# A minibinder for a Lutimonas ABC transporter ATPase

The binder covers a mixed surface on an ABC transporter ATPase from Lutimonas, where a strand, parts of helices and several loops present hydrophobic side chains among charged groups and exposed backbone. All structures and binding outcomes here are computed, and none has been measured.

Target sequence, possibly one domain of the protein: MMVSLQDMGPESKVYIFPSSRKFYTDELPVLEKKALKFCKEFKGVKTFFELRYGRFLVFIVSELTVLDLDQHNQLITFIQDLEKEFQLVLLDKVNVSFKQGEYVQMKEIPDFKKLIKNKGVSVKTVVFDHMINTKYEYENAWEMPAGQSWLAHFFN

Starting binder, 63 residues: GPRYMSAQMMKVFVSVLEQNGEDPIEVLSEILADVEAADDPSLDDLAERLRAAIGSLEVRRRR

Here is the predicted structure of the unmutated complex.
């Protein structure tokens, strides 16, 4: 069941799926239609969906709902179906997501370390922590300067 | 079989550890130590995921 983000409590659980590429503009209506259909058919679960920066699929589940294993598998199956339809990866290896100007970039850790060495990024670079768990964290701690993040130790 | 341990699957695992009253940083660090001791290149992605999860949990604990 699809609900508005503001109707979800701060402890609502957040699932973030970084895409290997941006969705093309002409893919967005199909993506939104499929996500709404999934949320409607996800019975007994209050959910919210949005695409951030054209790249991050954000799925939020009401704090009053604890997903069981079957429900987690339904979500993963939906994500796998999107990967096939759009020819992209959403269940990825460890990557660093960060902002460069208005763009979001993703690099594997060795490549991100090269950017640090070459001064292409800094402690002030906004990075993403996709391990955040709650709506409160999504709103306040998903994006942060690299020097204050899980990546801080790379900037010795 | 399932894909590599994604960030979302790691979050589920951490949640289970917390529900059981375990310290997820302690448990993940023990698993990471075992993975590193195995010195098996096929486990490199798991090792990276474990390090990322521990790092994120440490940031979260400081807040």
């Amino acid at each position: 069941m699809m609900v508005s983000l503001q109707d979800m409590g701060p402890e609502s659980k957040v699932y973030i799926f970084p895409s290997s590429r941006k969705f093309y503009t002409d893919e967005l209506p199909v993506l939104e239609k499929k996500a709404l259909k999934f949320c409607k058919e996800f019975k007994g679960v209050k959910t919210f969906f949005e695409l951030r920066y054209g790249r991050f699929l954000v799925f939020i589940v009401s704090e009053l709902t604890v997903l069981d294993l079957d429900q987690h598998n339904q979500l993963i199956t939906f994500i796998q179906d999107l990967e096939k339809e759009f020819q992209l990866v959403l269940l990825d290896k460890v990557n660093v997501s960060f902002k460069q100007g208005e763009y979001v970039q993703m690099k594997e850790i060795p490549d991100f370390k090269k950017l640090i060495k070459n001064k292409g990024v800094s402690v002030k670079t906004v990075v993403f922590d996709h391990m955040i768990n709650t709506k409160y964290e999504y709103e306040n701690a998903w994006e942060m300067p690299a020097g204050q993040s899980w990546l801080a130790h790379f900037f010795n | 079989g399932p894909r590599y341990m994604s960030a979302q699957m790691m979050k589920v695992f951490v949640s289970v550890l917390e529900q059981n009253g375990e310290d997820p940083i302690e448990v993940l660090s023990e698993i990471l130590a075992d993975v590193e001791a195995a010195d098996d290149p096929s486990l490199d992605d798991l090792a990276e995921r474990l390090r990322a999860a521990i790092g994120s949990l440490e940031v979260r604990r400081r807040r």

Each step makes substitutions in the template, the best design so far, and is judged against it. Substitutions are always in the binder.

## Helix 3 and the target's D92–V94 loop

Step 1. What impact do A38->K and R49->S have on binding strength?

Prediction: It increases greatly, and this variant becomes the template. In helix 3, R49 hydrogen-bonds to the backbone of target D92 and lies against target V94, whereas serine only grazes V94. Binder E48 now reaches target I109. Position 38, in helix 2, has no lasting contact either way, so relief of crowding at 49 is the likelier cause, though this step cannot separate the two.

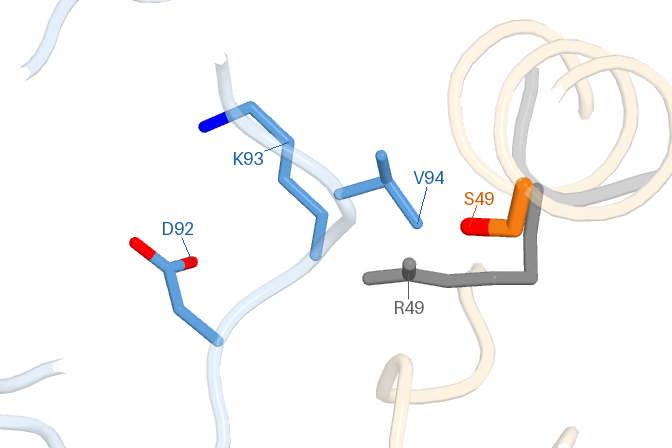
R49->S beside target D92, K93 and V94, with the old side chain gray, the new one orange and target residues blue. Only one of the repeated predictions is pictured each time, with dashes for its possible hydrogen bonds; a bond that most other predictions lack is treated as absent in the text.

## The polar contacts of helices 1 and 3

Step 2. Is the variant with Y4->E, K11->F, A52->E and R60->F a weaker or stronger partner?

Prediction: Much weaker, it appears, with no reliable placement on the target. In the template, K11 hydrogen-bonds to the backbone of target V14 and I132, and R60 forms a salt bridge with target E137. Phenylalanine can do neither. Glutamates also replace Y4, beside target D92 and K93, and A52, against hydrophobic target V94 and W150. Any of these could contribute.

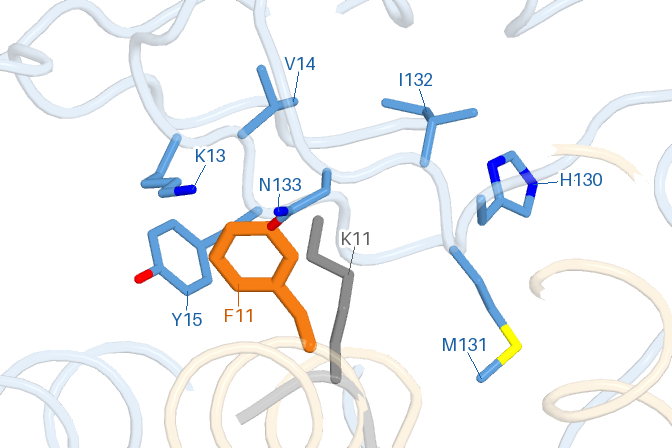
K11->F overlaid on the template's pose, near target V14, M131 and I132.

Step 3. Do Q8->E, A53->S, S56->V and R60->E do anything to binding?

Prediction: Yes, they weaken it sharply, leaving no dependable pose. Binder Q8 hydrogen-bonds to the backbone of target I16 and H130, and glutamate lacks its amide donor. Valine cannot keep S56's hydrogen bond to target D129, and E60 would face the like charge of target E137. A53 only brushes target M131. The blame cannot be divided.

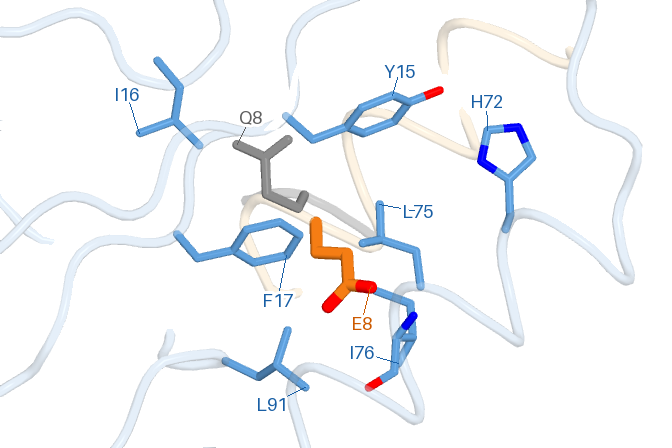
Q8->E overlaid on the template's pose, near target Y15, I16 and F17.

Step 4. Would S6->T, Q8->D, K11->Q and S56->Q help or hurt the interaction?

Prediction: Hurt, badly, and the binder finds no convincing position. S6 hardly meets target D92, but the other original residues all make hydrogen bonds. Position 8 becomes shorter and acidic, 11 loses its charge, and 56 grows beside target D129. Polarity alone seems insufficient, perhaps because these bonds need a particular reach.

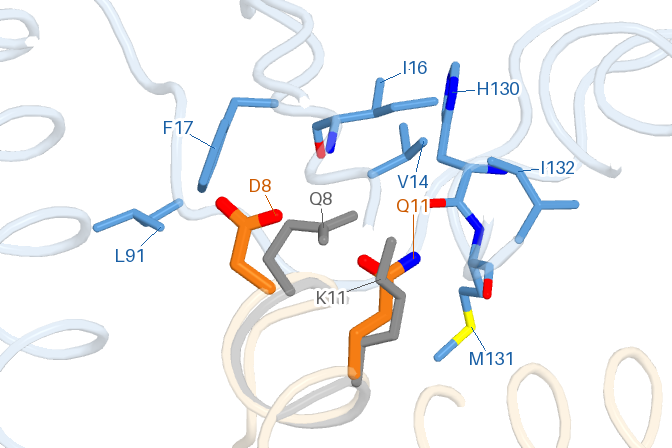
Q8->D and K11->Q overlaid on the template's pose, near target V14, I16 and I132.

Step 5. Is the variant with S6->Y, Q8->M, E48->L and S56->L an improvement on the template?

Prediction: No, a long way backward, without a trustworthy pose. Leucine might seem suited to target I109, which binder E48 touches. However, the set also removes the hydrogen-bonding groups of Q8 and S56 and adds a bulky ring at 6, plausibly costing more than extra hydrophobic surface returns.

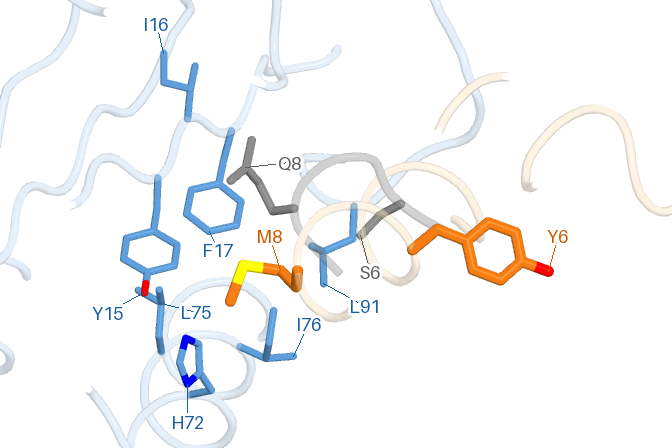
Q8->M and S6->Y near target Y15, I16, F17 and L91.

## Helix 1 and target H72

Step 6. How do S6->M and V12->T affect binding strength?

Prediction: It decreases. Binder V12 rests against target H72, while the similarly sized but polar threonine holds no contact, and neither does M6. The binder shifts: its Y4 leaves target D92 for F17, H72 and I76, and its Q8 lets go of target I16. Position 12 may need a hydrophobic side chain, although M6 could also drive the shift.

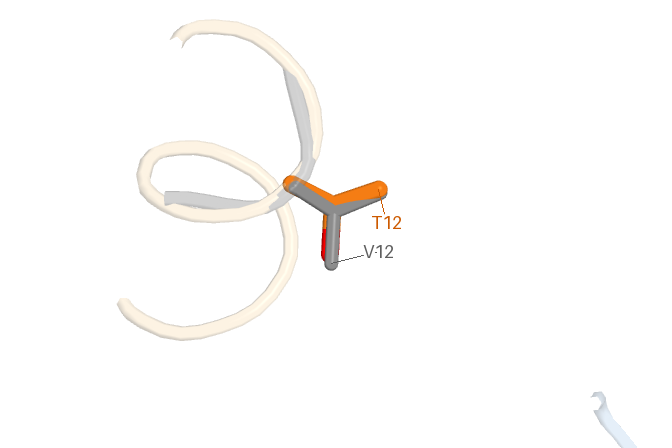
V12->T with the old binder overlaid on the new pose and no target residue near enough to draw.

Step 7. Do Y4->N, M10->I, V12->I and G55->A make a weaker or stronger partner?

Prediction: Stronger, it appears, and all four enter the template. I12 keeps target H72 and adds Y15. In helix 3, A55 settles against target W150, which glycine scarcely reaches, and alanine also favors a helix. N4 gives up tyrosine's contacts with target D92 and K93, while position 10 makes no steady contact before or after.

Binder A7 and S49 now hydrogen-bond to the backbone of target D92 and V94, respectively. Small hydrophobic additions may seat both helices better, but no single substitution can claim the gain.

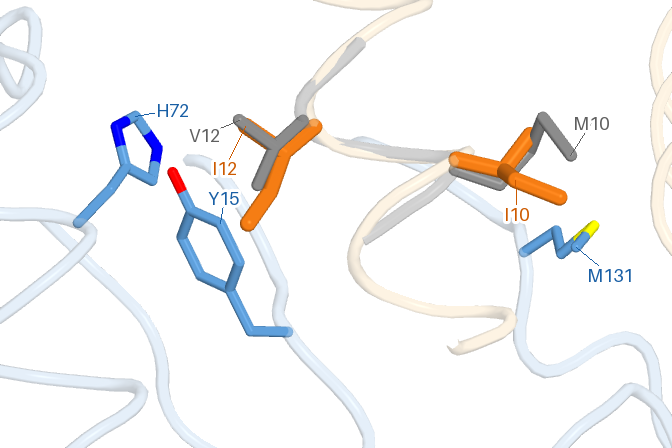
V12->I and M10->I with target Y15, H72 and M131.

Step 8. Does V16->I do anything to binding at all?

Prediction: Not really, and the template keeps valine. Neither side chain at this helix 1 position stays in touch with the target, so the extra carbon presumably has nothing to fill.

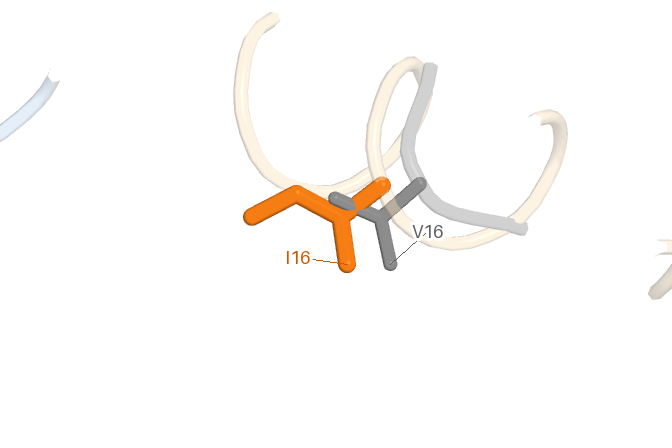
V16->I, with no target residue near enough to draw.

## Position 49 and target V94

Step 9. Would S49->R help or hurt?

Prediction: Hurt, greatly. Arginine still touches target V94 but trades serine's hydrogen bond to the V94 backbone for one to target D92. Meanwhile binder A7 loses its hold on both residues. The long side chain seems to interfere with how this loop meets the binder, which supports serine as a source of the gain in step 1.

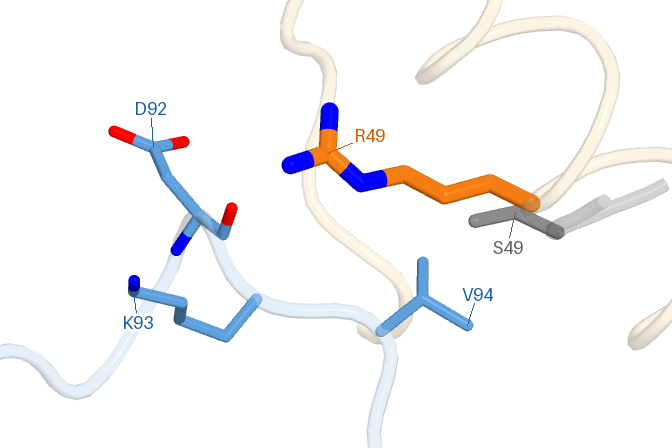
S49->R beside target D92, K93 and V94.

Step 10. Does combining S49->R with A55->G improve on the template?

Prediction: No, it falls far behind, and no credible pose emerges. The pair removes serine's bond to target V94 and the methyl group that meets target W150. Arginine alone is already very costly, so glycine's share is uncertain.

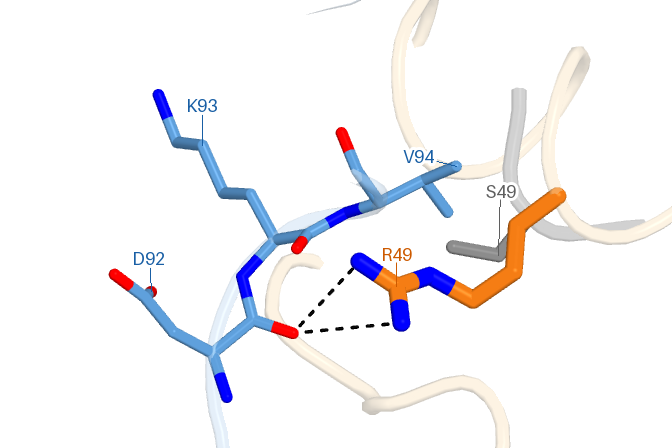
S49->R with target D92, K93 and V94.

Step 11. What does S49->E do to binding strength?

Prediction: It decreases, though less than with arginine. Glutamate keeps the hydrogen bond to target V94 and also touches target K93, yet binder A7 again loses D92 and V94, and binder S6 loses target L91. Since both charges fare worse than serine, size is the likelier problem.

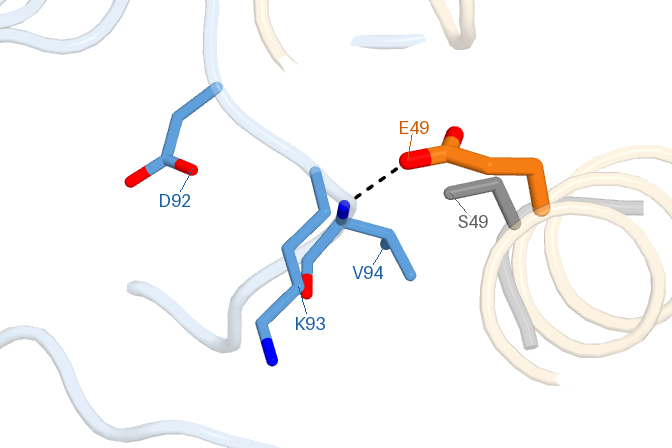
S49->E next to target D92, K93 and V94.

Step 12. Is the variant with Q8->I, S49->L, A55->L and R60->K weaker or stronger?

Prediction: Weaker, it appears. I8 adds target I76, L49 adds target M131, and L55 adds target H153. However, L49 drops the backbone bond to target V94, and K60 keeps the salt bridge to target E137 but not the backbone bond to M131. Binder A7 also comes off the loop. The added hydrophobic contacts apparently do not repay these losses.

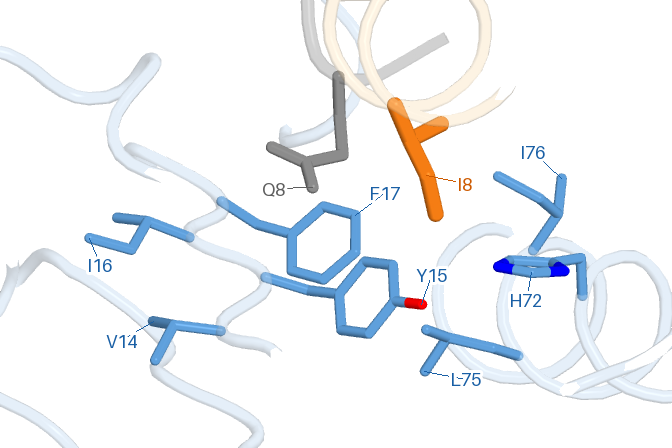
Q8->I among target Y15, F17 and I76.

## Target M131 and the edges of the site

Step 13. Does A7->M make any difference to binding?

Prediction: Yes, it strengthens it, and M7 joins the template. This helix 1 residue retains its backbone hydrogen bond with target D92 and its contact with V94, and now extends to target M131. Flexible, nonpolar methionine probably fills the space between those two hydrophobic side chains while leaving the backbone in place.

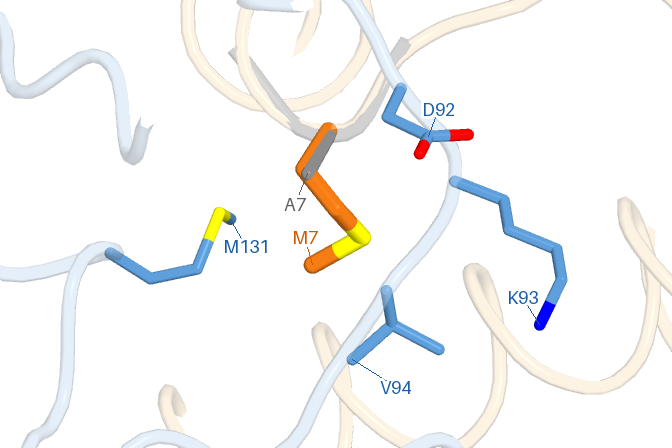
A7->M with target D92, V94 and M131.

Step 14. Would K11->E and A52->L help or hurt?

Prediction: Hurt, severely, with no reliable pose remaining. Glutamate cannot donate lysine's hydrogen bonds to the backbone of target V14 and I132. Leucine may be too large where alanine already meets target V94 and W150. Either could be responsible.

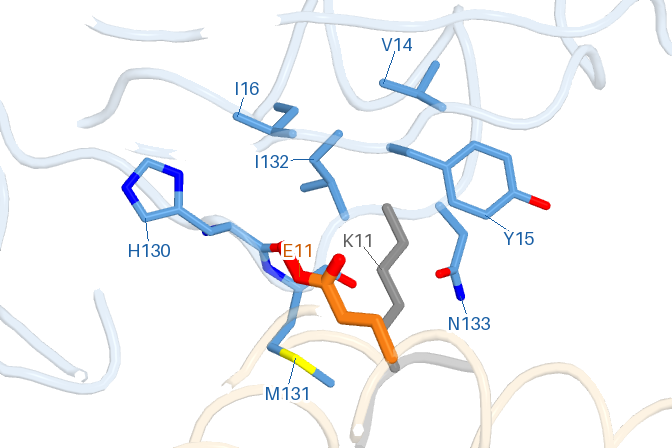
K11->E near target V14, M131 and I132.

Step 15. Is the variant with S15->V, V16->I, E26->P and L46->Y an improvement?

Prediction: Yes, and it becomes the template. Binder S15 only skims target N133, while valine also brushes target Y15 and H72. Binder I16 lightly meets target L69, and binder Q19 gains a hydrogen bond to the backbone of target L67. Positions 26 and 46, in helices 2 and 3, have no steady target contact before or after. V16->I was neutral alone, and these light contacts do not clearly explain the gain.

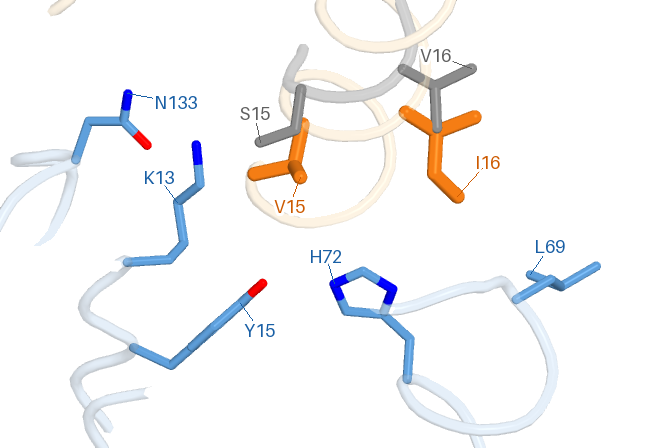
S15->V and V16->I near target Y15, L69, H72 and N133.

Step 16. What is the impact of M7->A, I12->V, S49->R and A55->G?

Prediction: Binding strength drops steeply. These reversions cost position 7 its contact with target M131, 12 its contact with target I76, 49 its hydrogen bond to target V94, and 55 most of its contact with target W150. The result agrees with the single substitutions at 7 and 49. Here A7 stays on the target loop despite R49, so displacing it cannot be arginine's invariable effect.

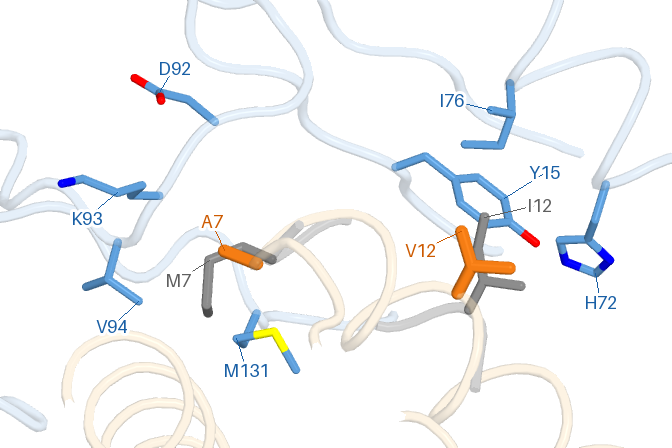
M7->A and I12->V with target H72, I76, V94 and M131.

Step 17. Is the Q19->E variant a weaker or stronger partner?

Prediction: Apparently neither, so glutamine stays. Both residues lie against target V66 from helix 1. Glutamate exchanges the hydrogen bond to the backbone of target L67 for a salt bridge with target K13, and the two interactions seem to be worth about the same.

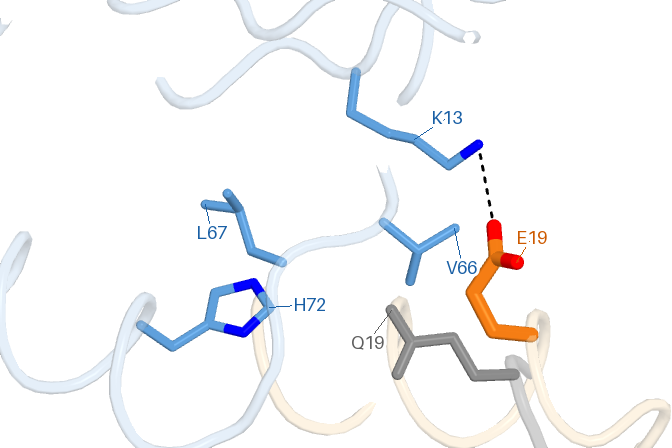
Q19->E with target K13, V66 and L67.

Step 18. Does A53->E do anything to binding?

Prediction: Yes, it weakens it drastically, and no dependable pose is found. In helix 3, A53 makes only glancing contact with target M131, which does little to explain such a loss. There may be no room for a longer, charged side chain beside that methionine.

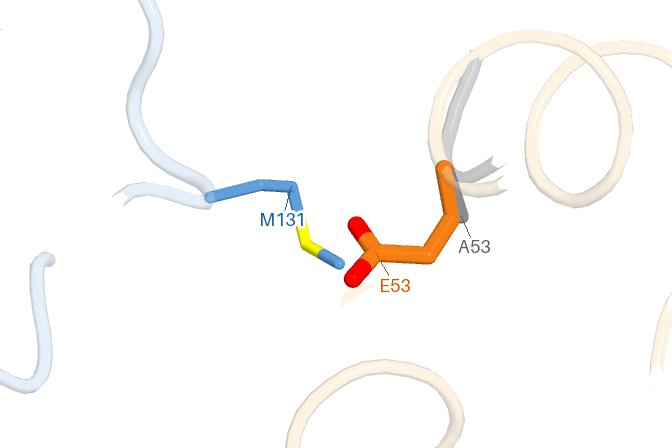
A53->E overlaid on the template's pose, beside target M131.

## What this target wants from a binder

The best design is the template from step 15. It has a confidently modelled interface and is predicted to bind far better than the starting binder.

Final sequence: GPRNMSMQMIKIFVVILEQNGEDPIPVLSEILADVEAKDDPSLDDYAESLRAAIASLEVRRRR

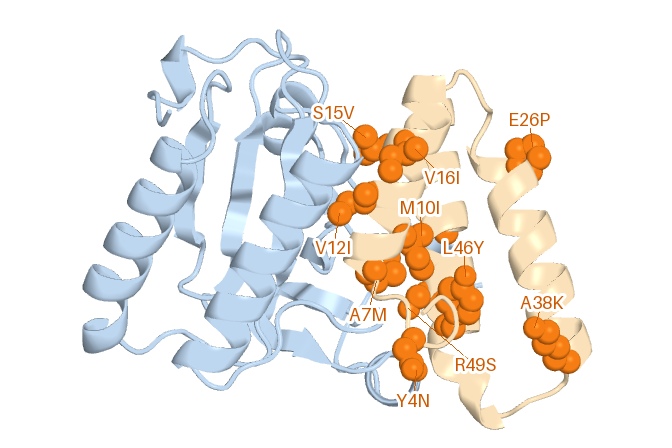
The final complex, with the target pale blue, the binder pale orange and side chains that differ from the start as orange spheres.

Along helix 1, the predictions favor hydrophobic side chains of moderate size: methionine at 7, reaching target V94 and M131 above a backbone bond to D92, and isoleucine at 12 against target H72 and I76. They also favor keeping binder Q8 by target F17 and L91, and binder K11 bonded to the backbone of target V14 and I132. Position 19 accepts glutamine or glutamate.

Along helix 3, they favor small residues: serine at 49 for the backbone of target V94, alanine at 52 and 55 against target W150, alanine at 53, and serine at 56 for target D129. Binder R60 and R63 supply positive charge beside target E137.

The clearest things to avoid are long, charged side chains at 49 and 53, each predicted to weaken binding by itself. Replacing Q8, K11, A52, S56 or R60 also looks risky, although these were only ever changed in combination. Throughout, the models favor a close fit that preserves backbone hydrogen bonds over bulk that merely touches more of the target.